# Nanobody design against a Myxococcia CBS domain-containing protein

The target, a CBS domain-containing protein from Myxococcia: MGEVKVRDIMSTTLVTLDRVESVDLAEKAMTYGRIRHLPVVEGERLVGLVTHRDILRAQVSSLVALSPEERTEIKTSVPVREIMRREVRTVTPDTPVLEAARVLKENKYGCLPVVEGDKLVGIITEADFIDLVINALEREQA

The starting binder, a 113-residue nanobody: DVQLQASGGGSVQAGGSLRLSCVASQNISSFLLMGWYRQVPGSQRERVALIASDDTELAGSVEGRFTISRDNAKNSIYLQMNNLKPEDSAVYYCRALARTFYWGQGTQVTVSS

The two are predicted to dock like this:
């Protein structure tokens, strides 16, 4: 248990966006990819994070009076760099899972990108930790 | 790495039709999004059509005239362009989202008056 590392539970099947891609495209990627957190990159380098909550917050405060057509036109013209979070807590593949869990508990975004240097290599979400707990408890029941 | 190969461009008179094809080097059933963009010299690429699973979306300027479709067995998407106008003249590029975005090579469409 004490030797479980982020690399052991992280997701490496990543969907990322370049920072110039539209908010509309980010929203579609989240919908069809069934993901709620979208790392923003420049090349392989992590430069930000967009969450589904970030998109919703921007829509509610700015777009509520607009027609569906008007909302779509604005979202297709706004790049993700305009709404992304630039200061993102990260971990490394070698970070112990207990340490990552503590960082995630403090993190308002519900996820931690996993980096090697500046290079994005994975992501961990709260669901990954829930799965870890479920698997551990099921092994105790066997 | 995904490679995309677009074809089917050419010259046509206004009111005519063309069908663009984009063949992927990998199984497209796992791609989240695919689509078509177009570019006139001196302008940025603009989105023309997207397809995801069975859902499609067309730009307002081509709605009713263009149709996007996919054939998973052939690893291809298509853009059927009907009632073409001179303002549809552009280089057309296909695009896919797998792990990241990939662009295909362009195919030229020229619509004469």
């Amino acid at each position: 248990m004490g030797e479980v590392k982020v690399r052991d539970i992280m997701s490496t099947t990543l969907v990322t966006l370049d920072r110039v891609e539209s908010v509309d495209l980010a929203e579609k990627a989240m919908t069809y990819g069934r993901i709620r957190h979208l790392p923003v990159v420049e090349g392989e380098r992590l430069v930000g994070l967009v969450t589904h909550r970030d998109i919703l917050r921007a829509q509610v405060s700015s777009l509520v009076a607009l027609s569906p057509e008007e909302r779509t036109e604005i979202k297709t013209s706004v790049p993700v760099r305009e709404i992304m979070r630039r200061e993102v807590r990260t971990v490394t593949p070698d970070t112990p899972v207990l340490e990552a869990a503590r960082v995630l508990k403090e993190n308002k975004y519900g996820c931690l990108p996993v980096v090697e240097g500046d290079k994005l290599v994975g992501i961990i979400t709260e669901a990954d930790f829930i799965d870890l707990v479920i698997n551990a408890l099921e092994r105790e029941q066997a | 790495d995904v490679q995309l190969q677009a074809s089917g461009g050419g010259s046509v008179q206004a009111g005519g039709s063309l069908r663009l094809s984009c063949v992927a080097s990998q199984n497209i059933s796992s791609f989240l999004l695919m689509g078509w963009y177009r570019q006139v010299p001196g302008s940025q690429r603009e989105r023309v059509a997207l397809i995801a699973s069975d859902d499609t979306e067309l730009a307002g300027s081509v709605e009713g005239r263009f149709t996007i479709s996919r054939d998973n067995a052939k690893n291809s998407i298509y853009l059927q362009m009907n009632n073409l106008k001179p303002e549809d003249s552009a280089v057309y590029y296909c695009r896919a989202l797998a792990r990241t975005f990939y662009w295909g090579q362009g195919t030229q469409v020229t619509v004469s008056s």

The site on the target combines loop residues, including Thr12 to Leu17 and Glu21, with a helix bearing Asp24, Leu25, Lys28, Ala29, Tyr32 and Gly33. Numbering is sequential along each chain and follows no antibody scheme. Each trial alters the best design so far, called the parent sequence. Nothing here is assayed: all structures and effects on binding are model predictions.

1. The binder's Asp55, in CDR2, rests against target Tyr32 and hydrogen-bonds to it, while Phe101, in CDR3, covers target Leu17, Glu21 and Leu25. How does the Asp55→Tyr/Phe101→Tyr variant bind compared with the parent sequence? It is predicted to bind far more weakly and is set aside. No reliable bound structure emerges. Either larger side chain could crowd the interface, but their effects cannot be separated.

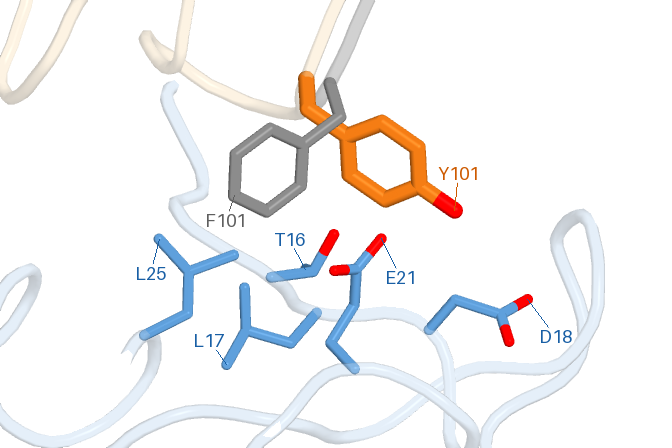
Phe101→Tyr near target Leu17, Glu21 and Leu25, with the old side chain gray, the new one orange and target residues blue. Dashes in these pictures mark polar contacts in a single prediction; the text counts only contacts that most of the models share.

2. Leu97, in CDR3, lies against target Val15 and Ala29. Does the Leu97→Ile variant retain less affinity than the parent sequence? Yes, it is predicted to retain far less, and the model cannot place it with confidence. The two side chains match in size and are both hydrophobic, so shape probably matters: isoleucine branches nearer the backbone. Leu97 stays.

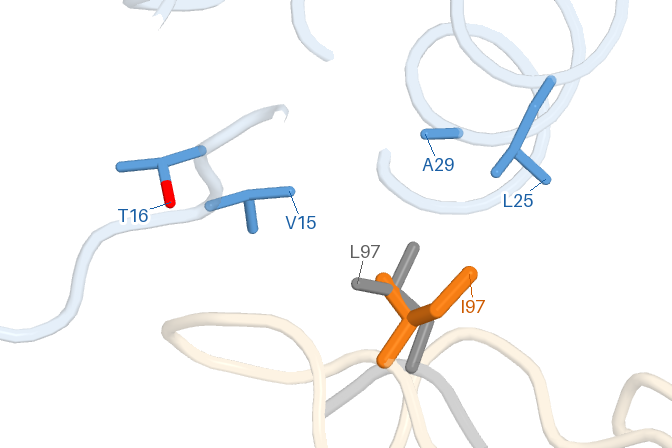
Leu97→Ile beside target Val15, Thr16, Leu25 and Ala29.

3. Asp55→Pro replaces the CDR2 side chain that hydrogen-bonds to target Tyr32. Does binding drop? Yes, predicted binding drops, so Asp55 stays. Proline makes no lasting contact with the target. The binder's Glu57 now touches target Lys28, but its Arg47 also sits near that like charge. Losing the bond to the tyrosine is a plausible cause, as is a stiffer loop.

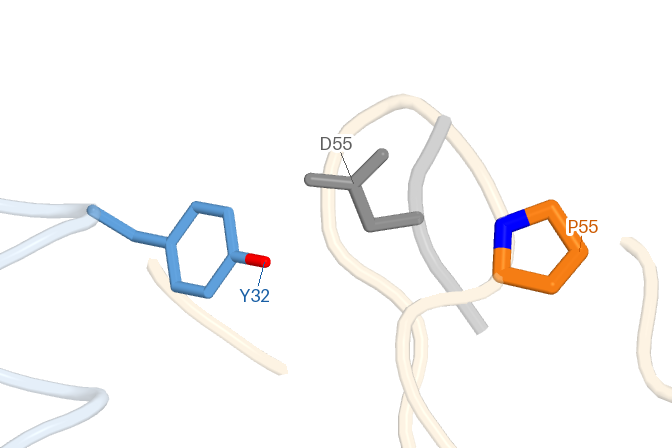
Asp55→Pro beside target Tyr32.

4. Leu33, in CDR1, meets Leu25, Lys28 and Tyr32 on the target helix. Is the effect of Leu33→Ile on affinity positive, negative or null? Positive, by prediction, and Ile33 enters the parent sequence. Isoleucine touches only target Lys28, so the contacts do not explain the gain. Its branching may suit the binder's own backbone better.

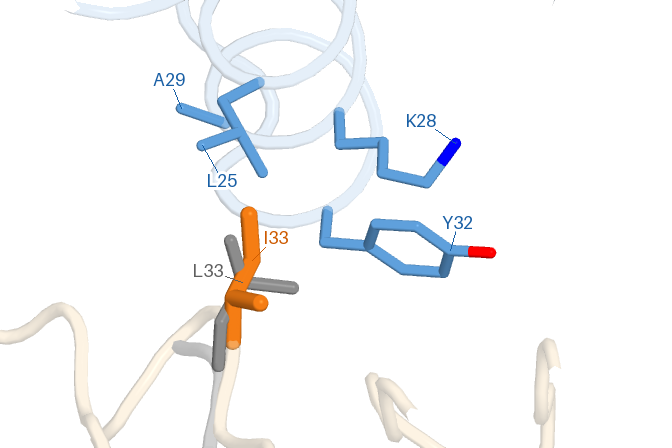
Leu33→Ile beside target Leu25, Lys28, Ala29 and Tyr32.

5. Thr100, in CDR3, only grazes target Thr16. How does the Thr100→Ile variant bind compared with the parent sequence? It is modelled to bind more weakly, so Thr100 remains. Isoleucine makes the same faint contact, leaving no clear cause at the interface. A small polar residue may serve this part of the loop better.

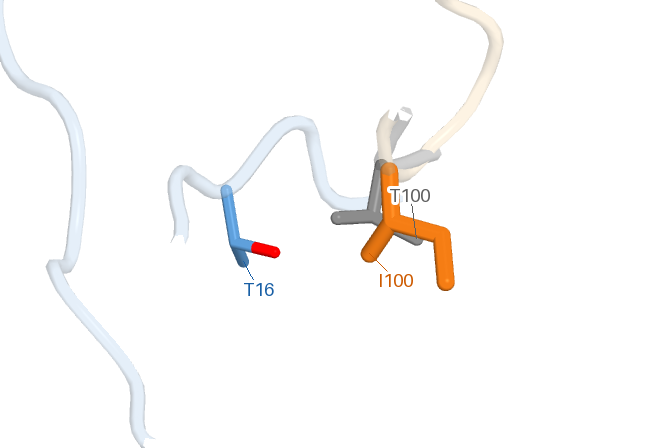
Thr100→Ile beside target Thr16.

6. The binder's Ile33 touches target Lys28, and its Phe101 covers target Leu17, Glu21 and Leu25. Does the Ile33→Tyr/Phe101→Lys variant retain less affinity? Yes, far less is predicted, with no dependable bound structure, and both replacements are discarded. Lysine might pair with target Glu21, but it would also bring a charge against the leucines, and tyrosine may be too bulky beside the helix. Either could be responsible.

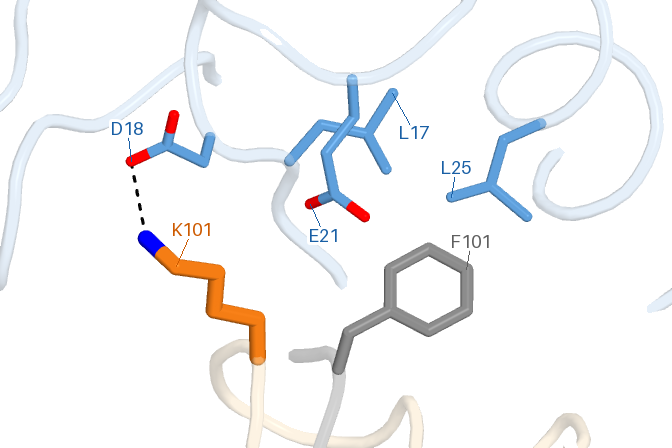
Phe101→Lys beside target Leu17, Asp18, Glu21 and Leu25.

7. Arg99, in CDR3, hydrogen-bonds to the backbone of target Thr12 and pairs backbone to backbone with target Thr16. Does binding drop with Arg99→Ile? Yes, computed binding drops steeply, and Arg99 stays. The complex is too uncertain to inspect, but a side chain that branches so near the backbone and cannot hydrogen-bond may fit poorly along this target loop.

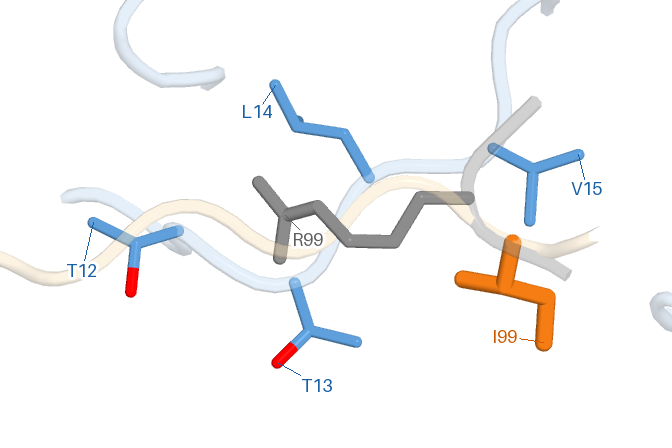
Arg99→Ile beside target Thr12, Thr13, Leu14 and Val15.

8. The binder's Leu32, in CDR1, sits against target Val15 and Gly33. Is the effect of Leu32→Ile positive, negative or null? The predicted effect on affinity is positive, and Ile32 joins Ile33 in the parent sequence. Isoleucine keeps the old contacts and adds target Ala29 and Tyr32. It probably fills the hydrophobic space between the target's loop and helix more fully.

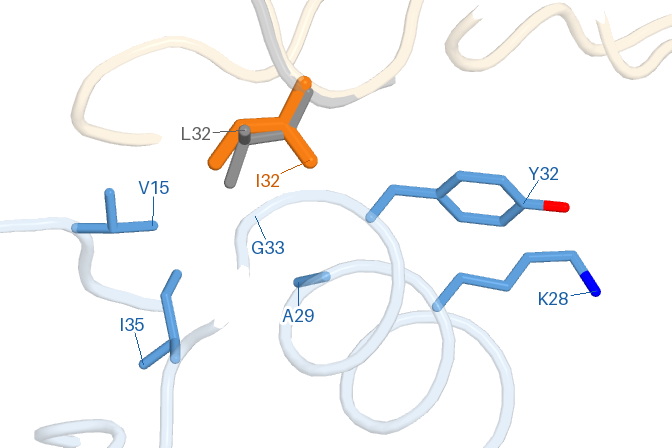
Leu32→Ile among target Val15, Ala29, Tyr32 and Gly33.

9. Ser53, in CDR2, now leans on target Tyr32, while the binder's Thr100 brushes target Thr16. How does the Ser53→Val/Thr100→Leu variant compare with the parent sequence? It is expected to bind far more weakly and is dropped. Neither new side chain holds a target contact. The binder's Ile33 gains target Tyr32, but its Ile32 loses target Ala29 and its Arg47 loses target Leu25. The added bulk may shift the whole binder, though neither replacement can be blamed alone.

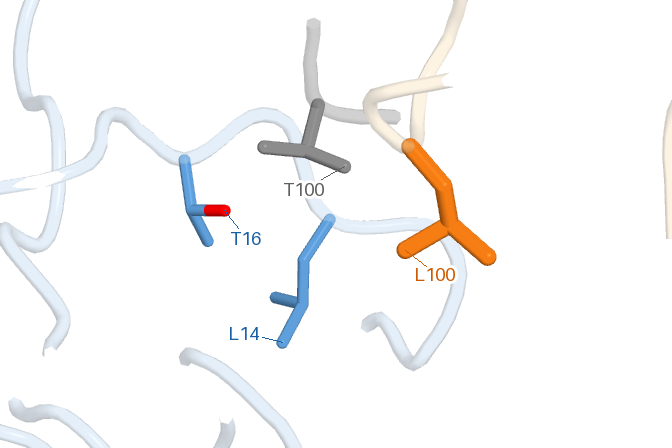
Thr100→Leu near target Leu14 and Thr16.

10. Leu50, in CDR2, lies along target Lys28, and the binder's Arg99 bonds to target Thr12 and Thr16. Does the Leu50→Tyr/Arg99→His variant retain less affinity? Yes, the model predicts far less, so the parent sequence stands. Tyrosine still meets target Lys28, and histidine keeps the backbone bond to target Thr16 but loses the bond to Thr12. The binder's Ile32, Arg47 and Ser53 also lose packing contacts. The missing bond, the bulkier tyrosine or both may explain the loss.

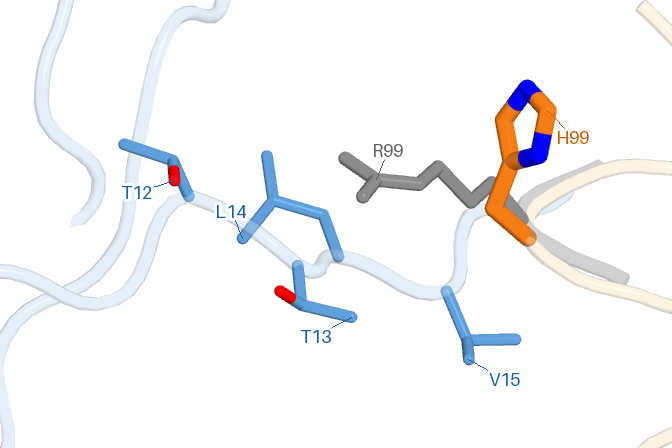
Arg99→His beside target Thr12, Thr13, Leu14 and Val15.

11. Arg95, in CDR3, forms a salt bridge with target Glu21, and the binder's Phe101 covers that residue along with target Leu17 and Leu25. Does binding drop with Arg95→Leu/Phe101→Leu? No, predicted binding holds about steady, and the parent sequence is kept. Both leucines touch target Leu25, and Leu101 also meets target Glu21. In the binder's framework, Tyr37 gains a hydrogen bond to target Asp24 and Gln44 reaches target Ser77, while some packing elsewhere is lost. The new contacts may offset the missing salt bridge.

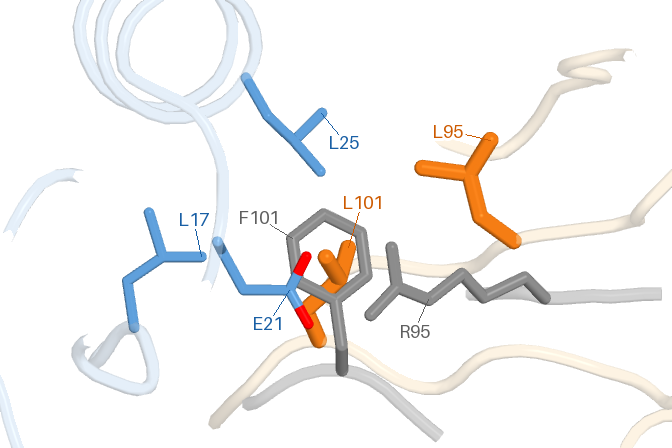
Arg95→Leu/Phe101→Leu beside target Leu17, Glu21 and Leu25.

12. Ala98, in CDR3, scarcely reaches target Val15. Is the effect of Ala98→Val on affinity positive, negative or null? Roughly null, as computed, so Ala98 stays. Valine makes the same marginal contact, which suggests that its extra carbons point away from the target.

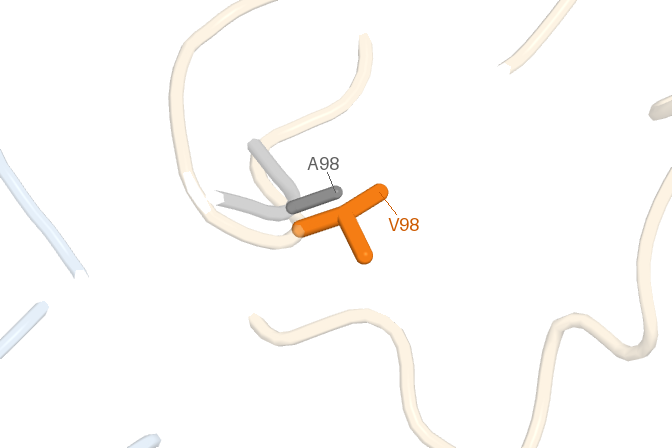
Ala98→Val, with no target residue close enough to be drawn.

13. In CDR2, Ser53 rests on target Tyr32 and Asp54 has no persistent target contact. How does the Ser53→Gly/Asp54→Gly variant bind compared with the parent sequence? It is predicted to bind more tightly, and both glycines are carried forward. Gly53 only skims target Tyr32, and Gly54 still has no stable partner. Elsewhere the binder's Ile33 gains target Ala29 and its Leu97 gains target Leu17, although its Arg99 loses the bond to target Thr12. A more pliable turn may let the hydrophobic residues settle closer, but neither glycine can be credited alone.

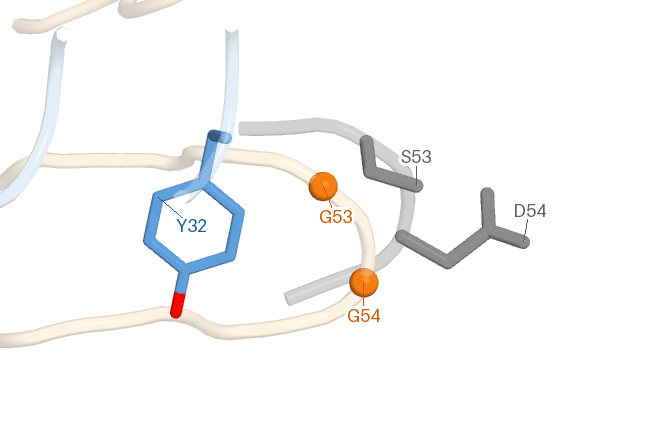
Ser53→Gly/Asp54→Gly near target Tyr32.

14. The ring of the binder's Phe101 spans target Leu17, Glu21 and Leu25. Does the Phe101→Ala variant retain less affinity? Yes, its predicted affinity is far lower, and no trustworthy complex emerges. Alanine probably leaves bare a patch that leucine could still partly cover in trial 11. Phe101 stays.

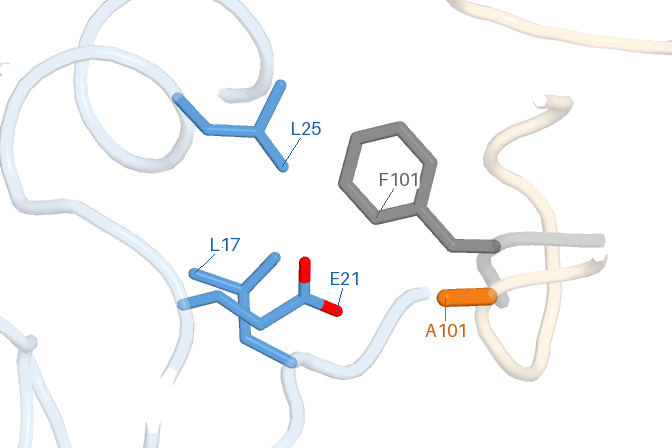
Phe101→Ala beside target Leu17, Glu21 and Leu25.

15. Gly53, in CDR2, lies just within reach of target Tyr32. Does binding drop with Gly53→Leu? Yes, modelled binding drops, and Gly53 remains. Leucine presses against the tyrosine, but the binder's Leu97 loses target Leu17. As trials 9 and 13 also suggest, bulk at this edge may cost a better fit at the centre.

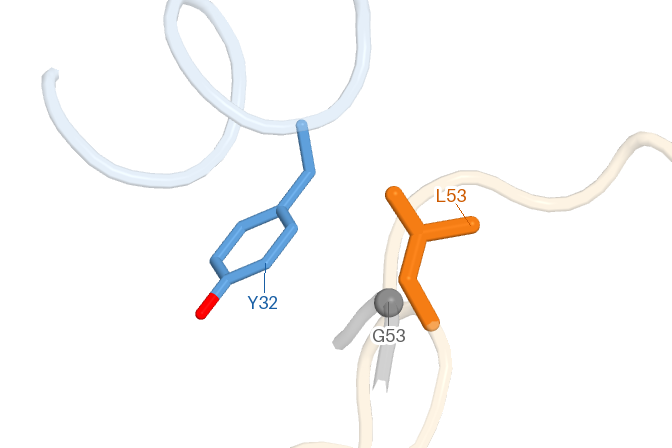
Gly53→Leu beside target Tyr32.

16. The binder's Leu97 now nestles among target Val15, Leu17 and Ala29. Is the effect of Leu97→Glu on affinity positive, negative or null? Strongly negative, by prediction, so Leu97 is kept. The model finds no convincing bound arrangement, most likely because burying a charge among nonpolar side chains is costly.

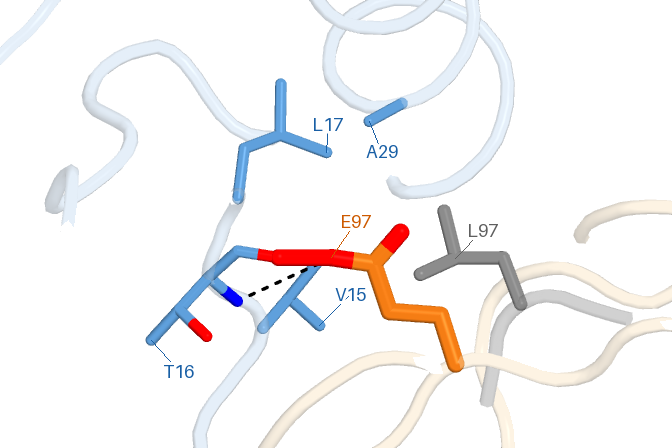
Leu97→Glu among target Val15, Thr16, Leu17 and Ala29.

The best design overall comes from trial 13. It carries Leu32→Ile/Leu33→Ile/Ser53→Gly/Asp54→Gly, has a confidently modelled interface and is predicted to bind far better than the starting nanobody.

Its sequence: DVQLQASGGGSVQAGGSLRLSCVASQNISSFIIMGWYRQVPGSQRERVALIAGGDTELAGSVEGRFTISRDNAKNSIYLQMNNLKPEDSAVYYCRALARTFYWGQGTQVTVSS

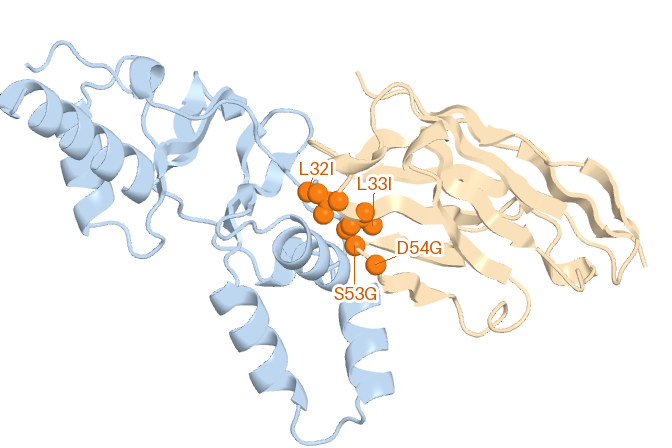
The whole final complex, with the target pale blue, the binder pale orange and the side chains that differ from the start as orange spheres.

Against this target, the predictions favor a closely fitted hydrophobic centre. Binder position 97 does best with leucine over target Val15, Leu17 and Ala29, and positions 32 and 33 prefer isoleucine against the helix. Position 101 wants a sizeable nonpolar side chain by target Leu25: phenylalanine, or leucine when paired with Leu95.

Around that centre, the predictions favor keeping the binder's Asp55 by target Tyr32 and its Arg99 along the target loop, with a backbone bond to Thr16. They also favor glycines at binder positions 53 and 54, and threonine at 100. The binder's Arg47, Glu57 and Arg95 form salt bridges with target Asp24, Lys28 and Glu21 respectively, though no trial isolates their worth. The choices to avoid are charge or branching near the backbone at 97, a tiny side chain at 101, proline at 55, isoleucine at 99, and larger hydrophobic residues at 53 or 100.